Target sequence: MLKALGEQLKLLSADPQNHYTSAIRQLTGPREAVRYGQPLRQMILALPKMIAQLRHWSNESGLPIRVRRIHVFALDYLYNPTDFLPANDSGFFRYLDDAYLIARIYLQTLQEKDSSGFKNQCDDPDIEKQAPKWIDLARRLLPRETLKIDKLVDNVAQNK

Starting binder sequence: SRFERKIRLVEKAFRIAEEIVENVRDEERKRRLRKELRFLRRLFERAKEEGDELLLLYAGGQVYKASREYADGDSKDLLEELKEVIQELVGV

Predicted complex (target, then binder):
């Protein structure tokens, strides 16, 4: 199912012509690019697993209504023609806003489930451990774009 | 069926995107868009085989986003047509 997306993202990531590193460097300058490039690459590569986990959680009967709303929104966002990213020549970098949105909602779902006493059923503990860092780095890299995404998620969660 | 209609909409999106490719003047950008569309077609074919509506819609949306990124000013009308196809695909 999402294995095909995962395979293709790995091919894009490994392609020397994808210009991902150049896109990061253009935003950060050369000195900071290493700090952002590898972790955010891993966030993008985790996108298929995170989508699969969100789809699984969306089928659970005990999920709070506000969490269900943001899951529906996230899945609709993935194919919405709207794009918040700055222009770039990197096909791999283009997935960054999708990956950020999904990672942010993934982490919020874990936090909401913990608070409600619902057991955490995350299949990948490495994603749970890394998602806070990914989110922090994405917010630093693209503060305006991630703020727009955050406001949309917050509005959807609060029934707007 | 509704899934078959969505398949036809994504196929239309690829046809428009292929016209956009032919209008790209810069050869390097044209090659990059072709490469993206080949990737997205593989994703689309897999979604059809598995009956995966989410992946189908995602592939379609990405056809528009990739075309918008690499297209030049000669493809403005084609990009609008492509956007309308994707809006119909996702129900907006």
């Amino acid at each position: 199912m999402l294995k095909a997306l995962g395979e293709q993202l790995k091919l894009l990531s490994a392609d020397p012509q994808n210009h991902y590193t150049s896109a990061i460097r253009q935003l950060t300058g050369p000195r900071e690019a290493v700090r952002y490039g590898q972790p955010l690459r891993q966030m993008i590569l985790a996108l298929p697993k995170m989508i699969a986990q969100l789809r699984h959680w969306s089928n659970e009967s005990g999920l709070p209504i506000r969490v269900r709303r943001i899951h529906v929104f996230a899945l609709d966002y993935l194919y919405n023609p709207t794009d918040f990213l700055p222009a770039n020549d990197s096909g791999f970098f283009r997935y960054l806003d999708d990956a950020y949105l999904i990672a942010r909602i993934y982490l919020q779902t874990l936090q909401e489930k913990d608070s409600s006493g619902f057991k955490n059923q995350c299949d990948d503990p490495d994603i749970e451990k890394q998602a806070p860092k990914w989110i922090d780095l994405a917010r630093r890299l693209l503060p305006r774009e991630t703020l727009k995404i955050d406001k949309l998620v917050d509005n959807v969660a609060q029934n707007k | 069926s509704r899934f078959e209609r969505k398949i036809r909409l994504v196929e239309k999106a690829f046809r428009i995107a292929e016209e956009i490719v032919e209008n790209v003047r810069d050869e390097e950008r044209k090659r990059r868009l072709r490469k993206e569309l080949r990737f997205l077609r593989r994703l689309f074919e897999r979604a059809k085989e598995e009956g995966d509506e989410l992946l189908l819609l995602y592939a379609g949306g990405q056809v528009y986003k990739a075309s918008r990124e690499y297209a030049d000013g000669d493809s403005k009308d084609l990009l609008e047509e492509l956007k309308e196809v994707i809006q119909e695909l996702v129900g907006v």

The target is a bacterial DUF1232 domain-containing protein, and the binder is a helical minibinder of 92 residues. The site includes the target's N-terminal helix (A4, L5, Q8, L12), a largely hydrophobic patch around L78, Y79 and P81, and a polar stretch containing D83, D89, R94 and D98. Binder helix 2 lies along the N-terminal helix, helix 3 covers the patch, and both reach the polar stretch. All structures here are models, and each call on whether a swap helps, hurts or leaves binding alone is computed rather than measured. Every variant is compared with its parent, the best design up to that point.

Variant 1 swaps D to S at position 52 and E to Y at position 69, and is predicted to be neutral. In a binder loop, S52 gives up the salt bridge to target R55 and only grazes M1. On helix 3, Y69 loses a salt bridge to target R94 but also removes a negative charge from beside D89, while packing against A87 and N88 and hydrogen bonding to the nearby backbone. Gains and losses may cancel. Neither swap is kept.

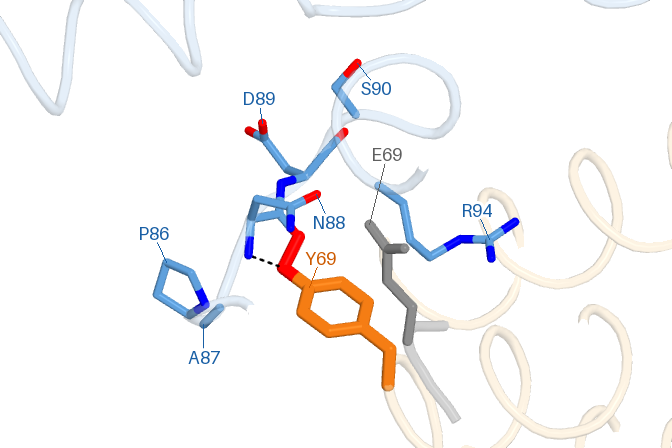
E to Y at position 69, with the old side chain in gray, the new one in orange, and target residues including A87, N88, D89 and R94 in blue. Only one of the repeated predictions is pictured each time, with dashes for its possible hydrogen bonds; a bond that most other predictions lack is treated as absent in the text.

Variant 2, L to V at position 43 with L to S at position 57, is computed to be unfavorable. In the parent, L43 on helix 2 rests against target A4 and L5, and L57 on helix 3 against target Y79. Both swaps remove hydrophobic surface, a plausible cost, but the variant has no reliable model in which to check this.

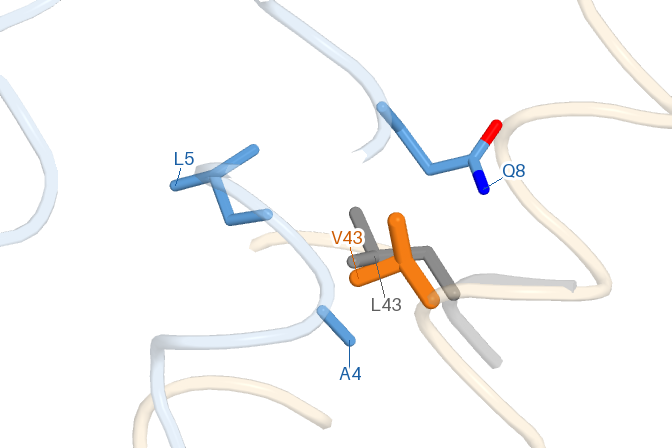
L to V at position 43, beside target A4, L5 and Q8.

Variant 3 changes R to E at position 68 and is expected to reduce affinity. This helix 3 arginine pairs with target D83 and donates a hydrogen bond to the backbone of P81. The new binding geometry is uncertain, but glutamate can do neither job and would probably repel D83.

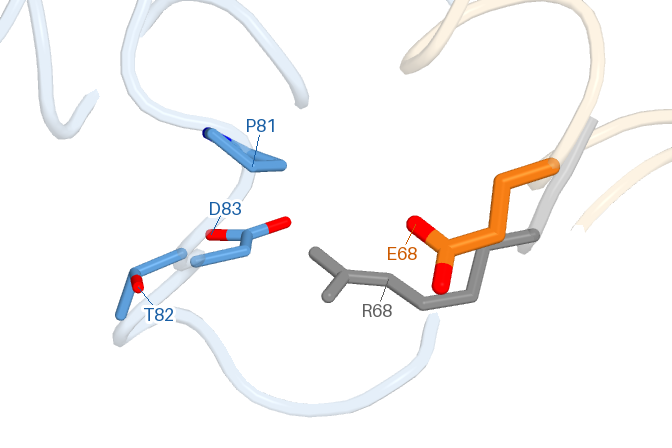
R to E at position 68, near target P81, T82 and D83.

Variant 4 combines L to F at position 54 with G to N at position 61, and is predicted to be beneficial. Both sit on helix 3. F54 keeps the leucine's contacts with target R55, L75 and Y79 and extends to L2, I51 and L78. Where glycine hardly reached target Y79, N61 packs against it and hydrogen bonds to the backbone of L78 and N80. Fuller packing and newly paired backbone groups could both contribute, so neither swap gets sole credit. This becomes the parent.

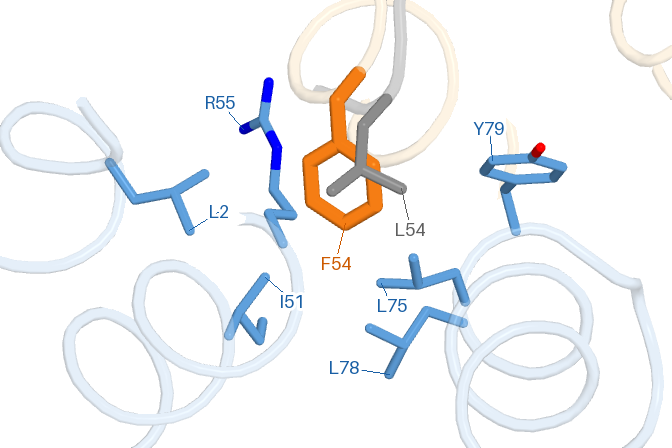
L to F at position 54, among target L2, I51, R55, L75, L78 and Y79.

In variant 5, N to Y at position 61 is computed to be unfavorable. No dependable structure emerges, but a tyrosine ring is probably too large to sit where the compact amide meets the target backbone at L78 and N80.

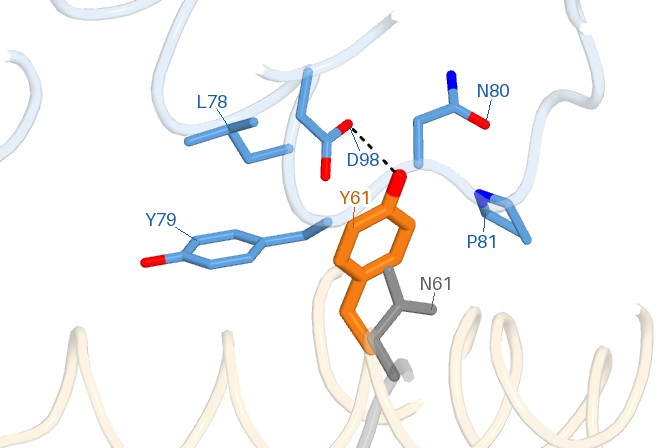
N to Y at position 61, with target L78, Y79, N80 and P81.

Variant 6 swaps R to T at position 31 and K to Y at position 65, and is predicted to be strongly deleterious. In the parent, R31 on helix 2 hydrogen bonds to target Q17, while K65 on helix 3 lies against target P81 and bonds to the backbone of T82. Removing two flexible positive side chains near acidic parts of the target may be the problem, though the variant cannot be placed with confidence and the swaps cannot be separated.

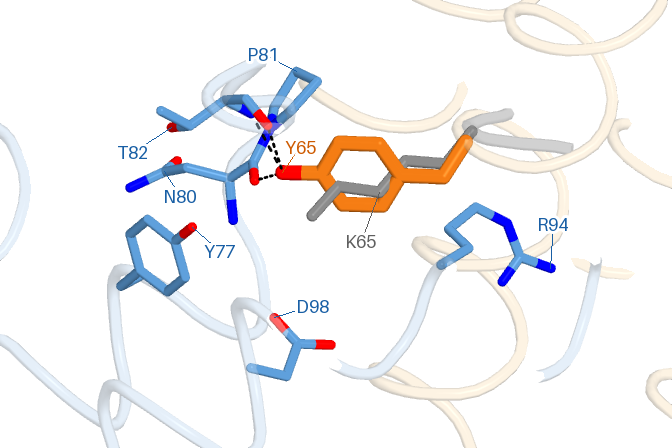
K to Y at position 65, near target P81, T82, R94 and D98.

Variant 7, K to F at position 35 plus E to V at position 36, is expected to reduce affinity sharply. On the parent's helix 2, K35 pairs with target D15 and hydrogen bonds to Q17, and E36 pairs with target R94. Hydrophobic replacements could leave those polar groups without partners, although there is no trustworthy model to show it.

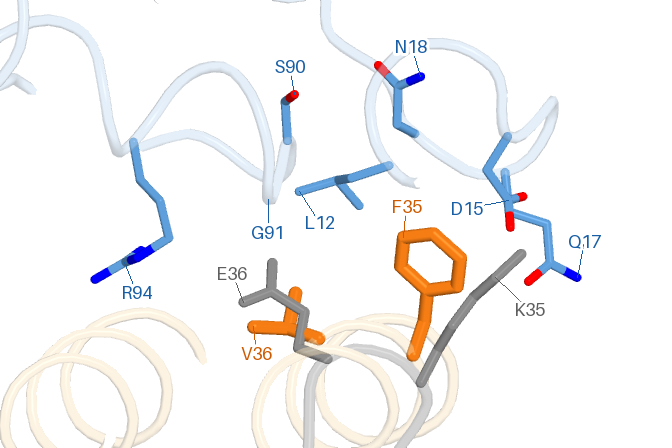
K to F at position 35 and E to V at position 36, facing target L12, D15, Q17 and R94.

Variant 8 changes E to I at position 36 and Y to F at position 58, and is computed to be highly unfavorable. Y58 on helix 3 nestles among target L5, L78 and Y95 and hydrogen bonds to D98. Phenylalanine lacks the hydroxyl for that bond, while isoleucine puts a branched hydrophobe by target R94. With the complex unresolved, either could be responsible.

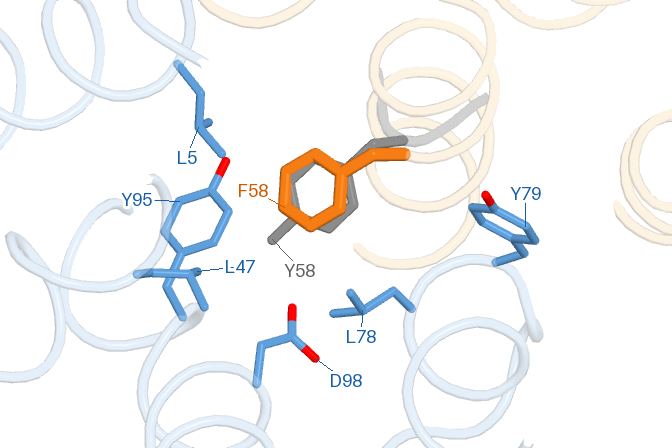
Y to F at position 58, among target L5, L78, Y95 and D98.

Variant 9, E to W at position 36, is predicted to be deleterious. Tryptophan trades the salt bridge for packing against target L12, G91, R94 and Y95, and binder R32 loses its bond to the backbone of target D89. Broader contact is not automatically better, and a bulky ring may simply suit this partly polar spot poorly.

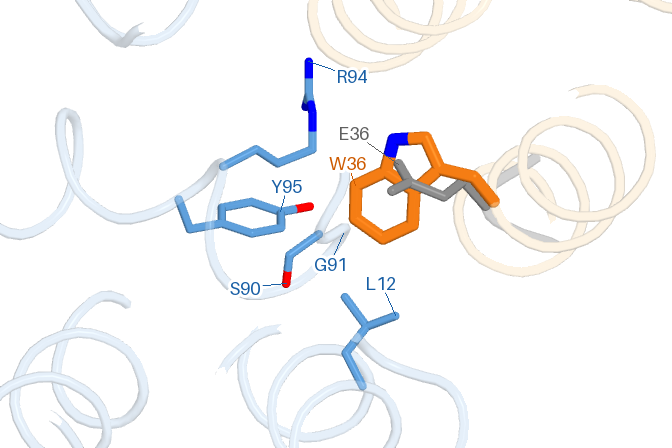
E to W at position 36, with target L12, G91, R94 and Y95.

Variant 10 makes the L to V swap at position 43 alone, and is expected to leave affinity about unchanged. Valine still touches target A4 but no longer L5, while binder F39 picks up target L11. This points to serine 57 as the likelier liability in variant 2, although the parents differ. The swap is not kept.

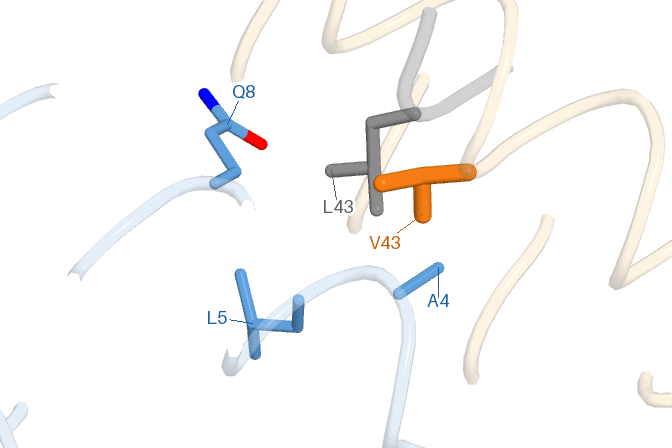
L to V at position 43, opposite target A4, L5 and Q8.

Variant 11, L to F at position 43, is computed to be highly favorable. The ring retains target A4 and L5 and also reaches Q8. Nearby, binder R42 gains contact with target L11, and binder E50 with target K3, though some contacts elsewhere drop out. The larger, flatter side chain seems to seat helix 2 better along the target's N-terminal helix. This is the new parent.

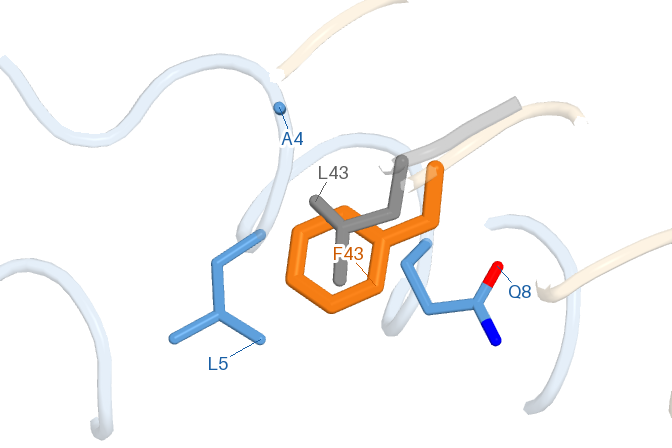
L to F at position 43, opposite target A4, L5 and Q8.

In variant 12, R to Q at position 46 is expected to reduce affinity. Both side chains pack against target A4 from helix 2, but only arginine forms a salt bridge with E7. No other contact changes, so the missing charge pair is the likely cause.

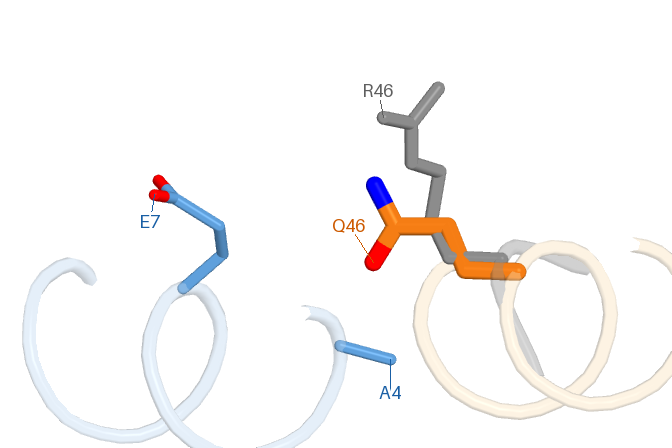
R to Q at position 46, beside target A4 and E7.

Variant 13 swaps E to K at position 36 and is predicted to be strongly deleterious. It yields no convincing bound structure. Repulsion is a reasonable inference, since a positive charge now replaces the partner of target R94.

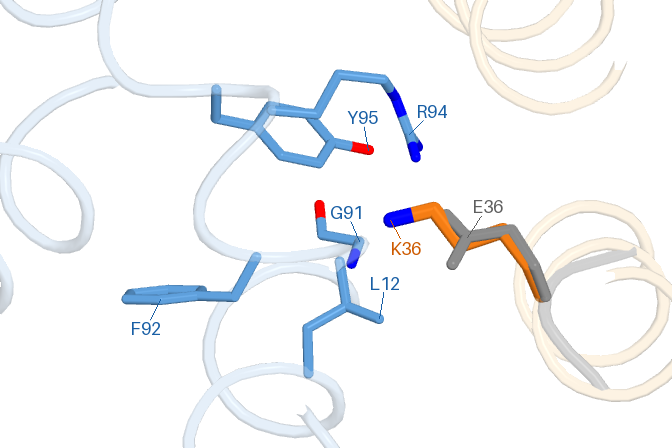
E to K at position 36, overlaid on the parent's pose near target L12, G91, R94 and Y95.

Variant 14 swaps E to S at position 36 and is predicted to be neutral. Serine scarcely reaches target R94, so the salt bridge looks dispensable. Tryptophan and lysine therefore probably suffer from what they introduce, bulk or positive charge, more than from what they remove. The parent keeps E36.

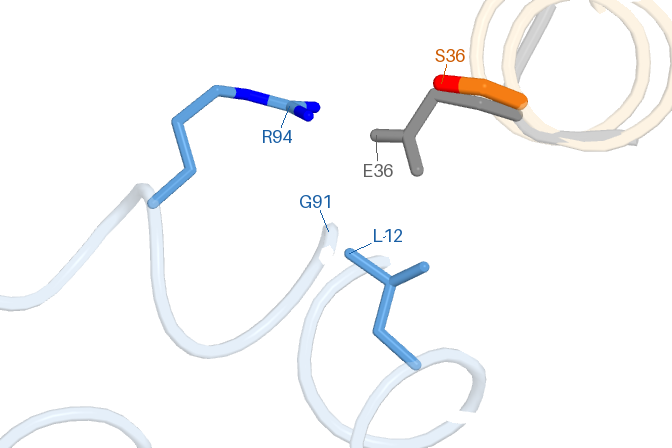
E to S at position 36, near target L12, G91 and R94.

Variant 15, F to I at position 54 with N to R at position 61, is computed to be highly unfavorable. Isoleucine may not span target L2, I51, L78 and Y79 as the ring does, and arginine may be too long for the asparagine's place against the backbone. Without a reliable model or separate swaps, the blame cannot be divided.

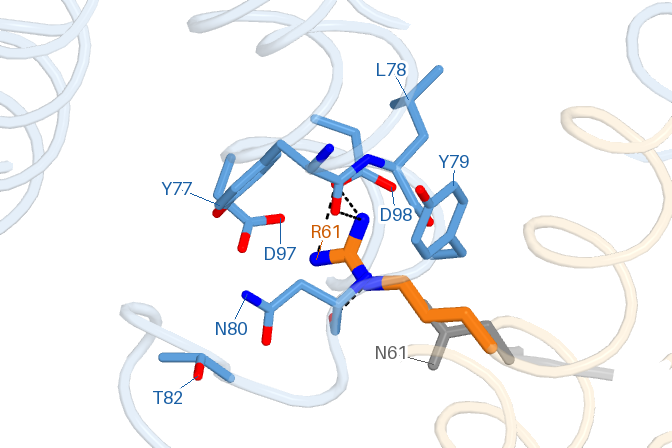
N to R at position 61, with target L78, Y79, N80 and D98.

Variant 16 changes D to N at position 52 and is expected to reduce affinity greatly. The salt bridge to target R55 disappears, leaving only glancing contact with M1 and R55, and binder Y58 stops packing against target D98. Yet variant 1 lost the same bridge at no net cost. Its second swap or different parent may matter, but the contacts do not explain the gap.

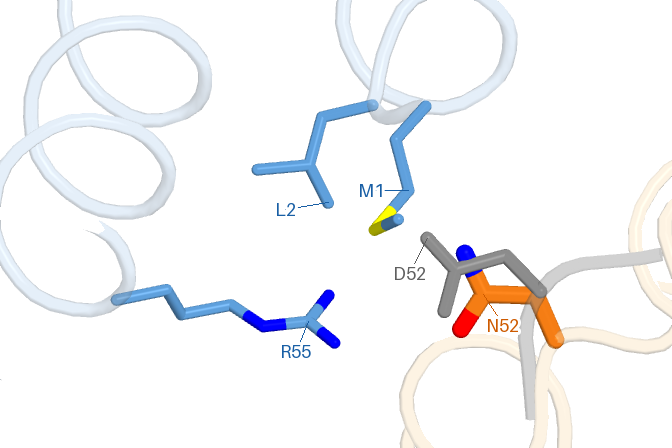
D to N at position 52, near target M1, L2 and R55.

Variant 17, L to K at position 57, is expected to enhance affinity. Lysine packs against target Y79 as leucine did, presumably through its long aliphatic stem, which serine lacks. Elsewhere, binder E36, F39 and Y70 gain contacts with target G91, L11 and S90 respectively, while others are lost, including the bridge from binder R29 to target D89. The local contact alone does not account for the gain. The variant becomes the parent.

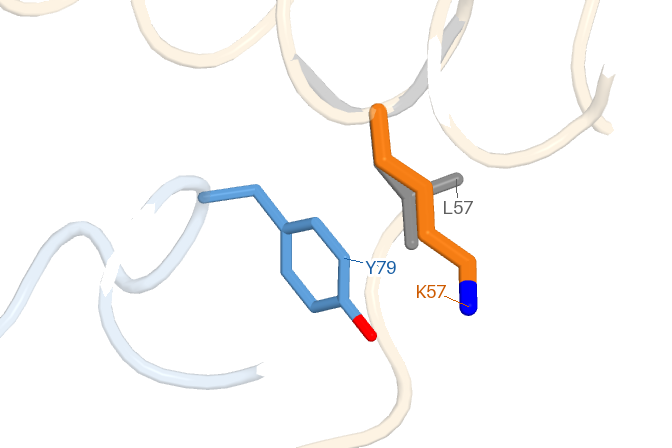
L to K at position 57, beside target Y79.

Variant 18, F to L at position 43, is predicted to be strongly deleterious. Leucine holds target A4 and L5 but loses Q8, and binder F39 shifts from target L11 toward Q8. This reversal supports the value of the ring in a second background.

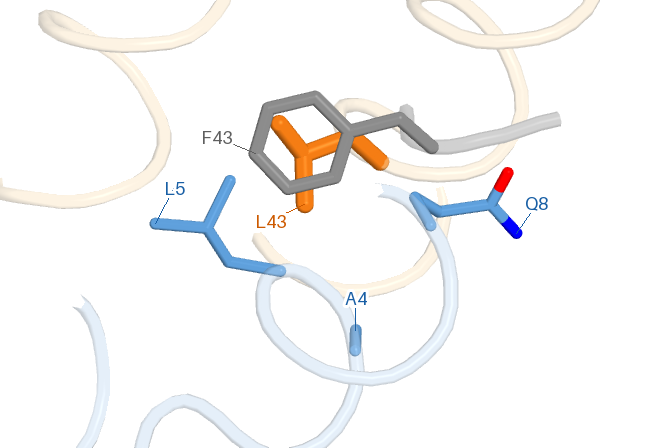
F to L at position 43, opposite target A4, L5 and Q8.

The best design overall is variant 17, which carries F43, F54, K57 and N61 and is computed to be far more favorable than the start, with a confidently modelled interface. Its sequence is: SRFERKIRLVEKAFRIAEEIVENVRDEERKRRLRKELRFLRRFFERAKEEGDEFLLKYAGNQVYKASREYADGDSKDLLEELKEVIQELVGV

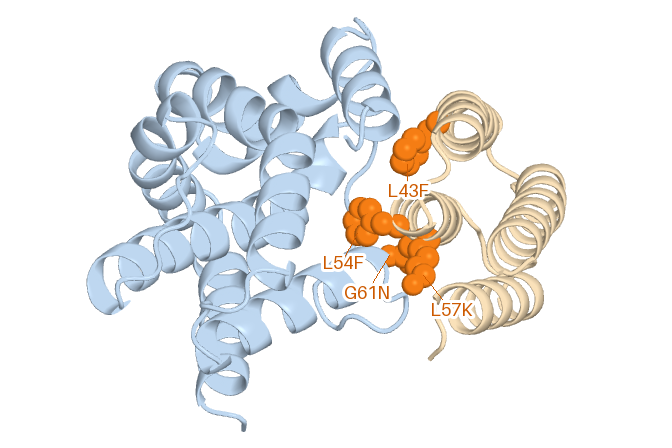
The final complex, with the target in pale blue, the binder in pale orange and the side chains that differ from the start as orange spheres.

Against this target, the predictions favor aromatic packing flanked by matched polar groups. The clearest preference is phenylalanine at binder position 43, lying across target A4, L5 and Q8. Around target L78 and Y79, they favor F54 together with a compact, backbone-bonding N61, and lysine over leucine at 57. Binder R46 and R68 are worth keeping for target E7 and D83, although the R68 pairing is seen in the starting model and not the final one. Aspartate is preferred to asparagine at 52, opposite target R55. Binder K35, Y58 and K65 are also sensible to retain, with the caveat that each was changed only alongside another residue. Position 36 accepts glutamate or a small serine. The predictions argue against tryptophan or a positive charge there, large side chains at 61, an acid at 68, and probably a short polar residue at 57.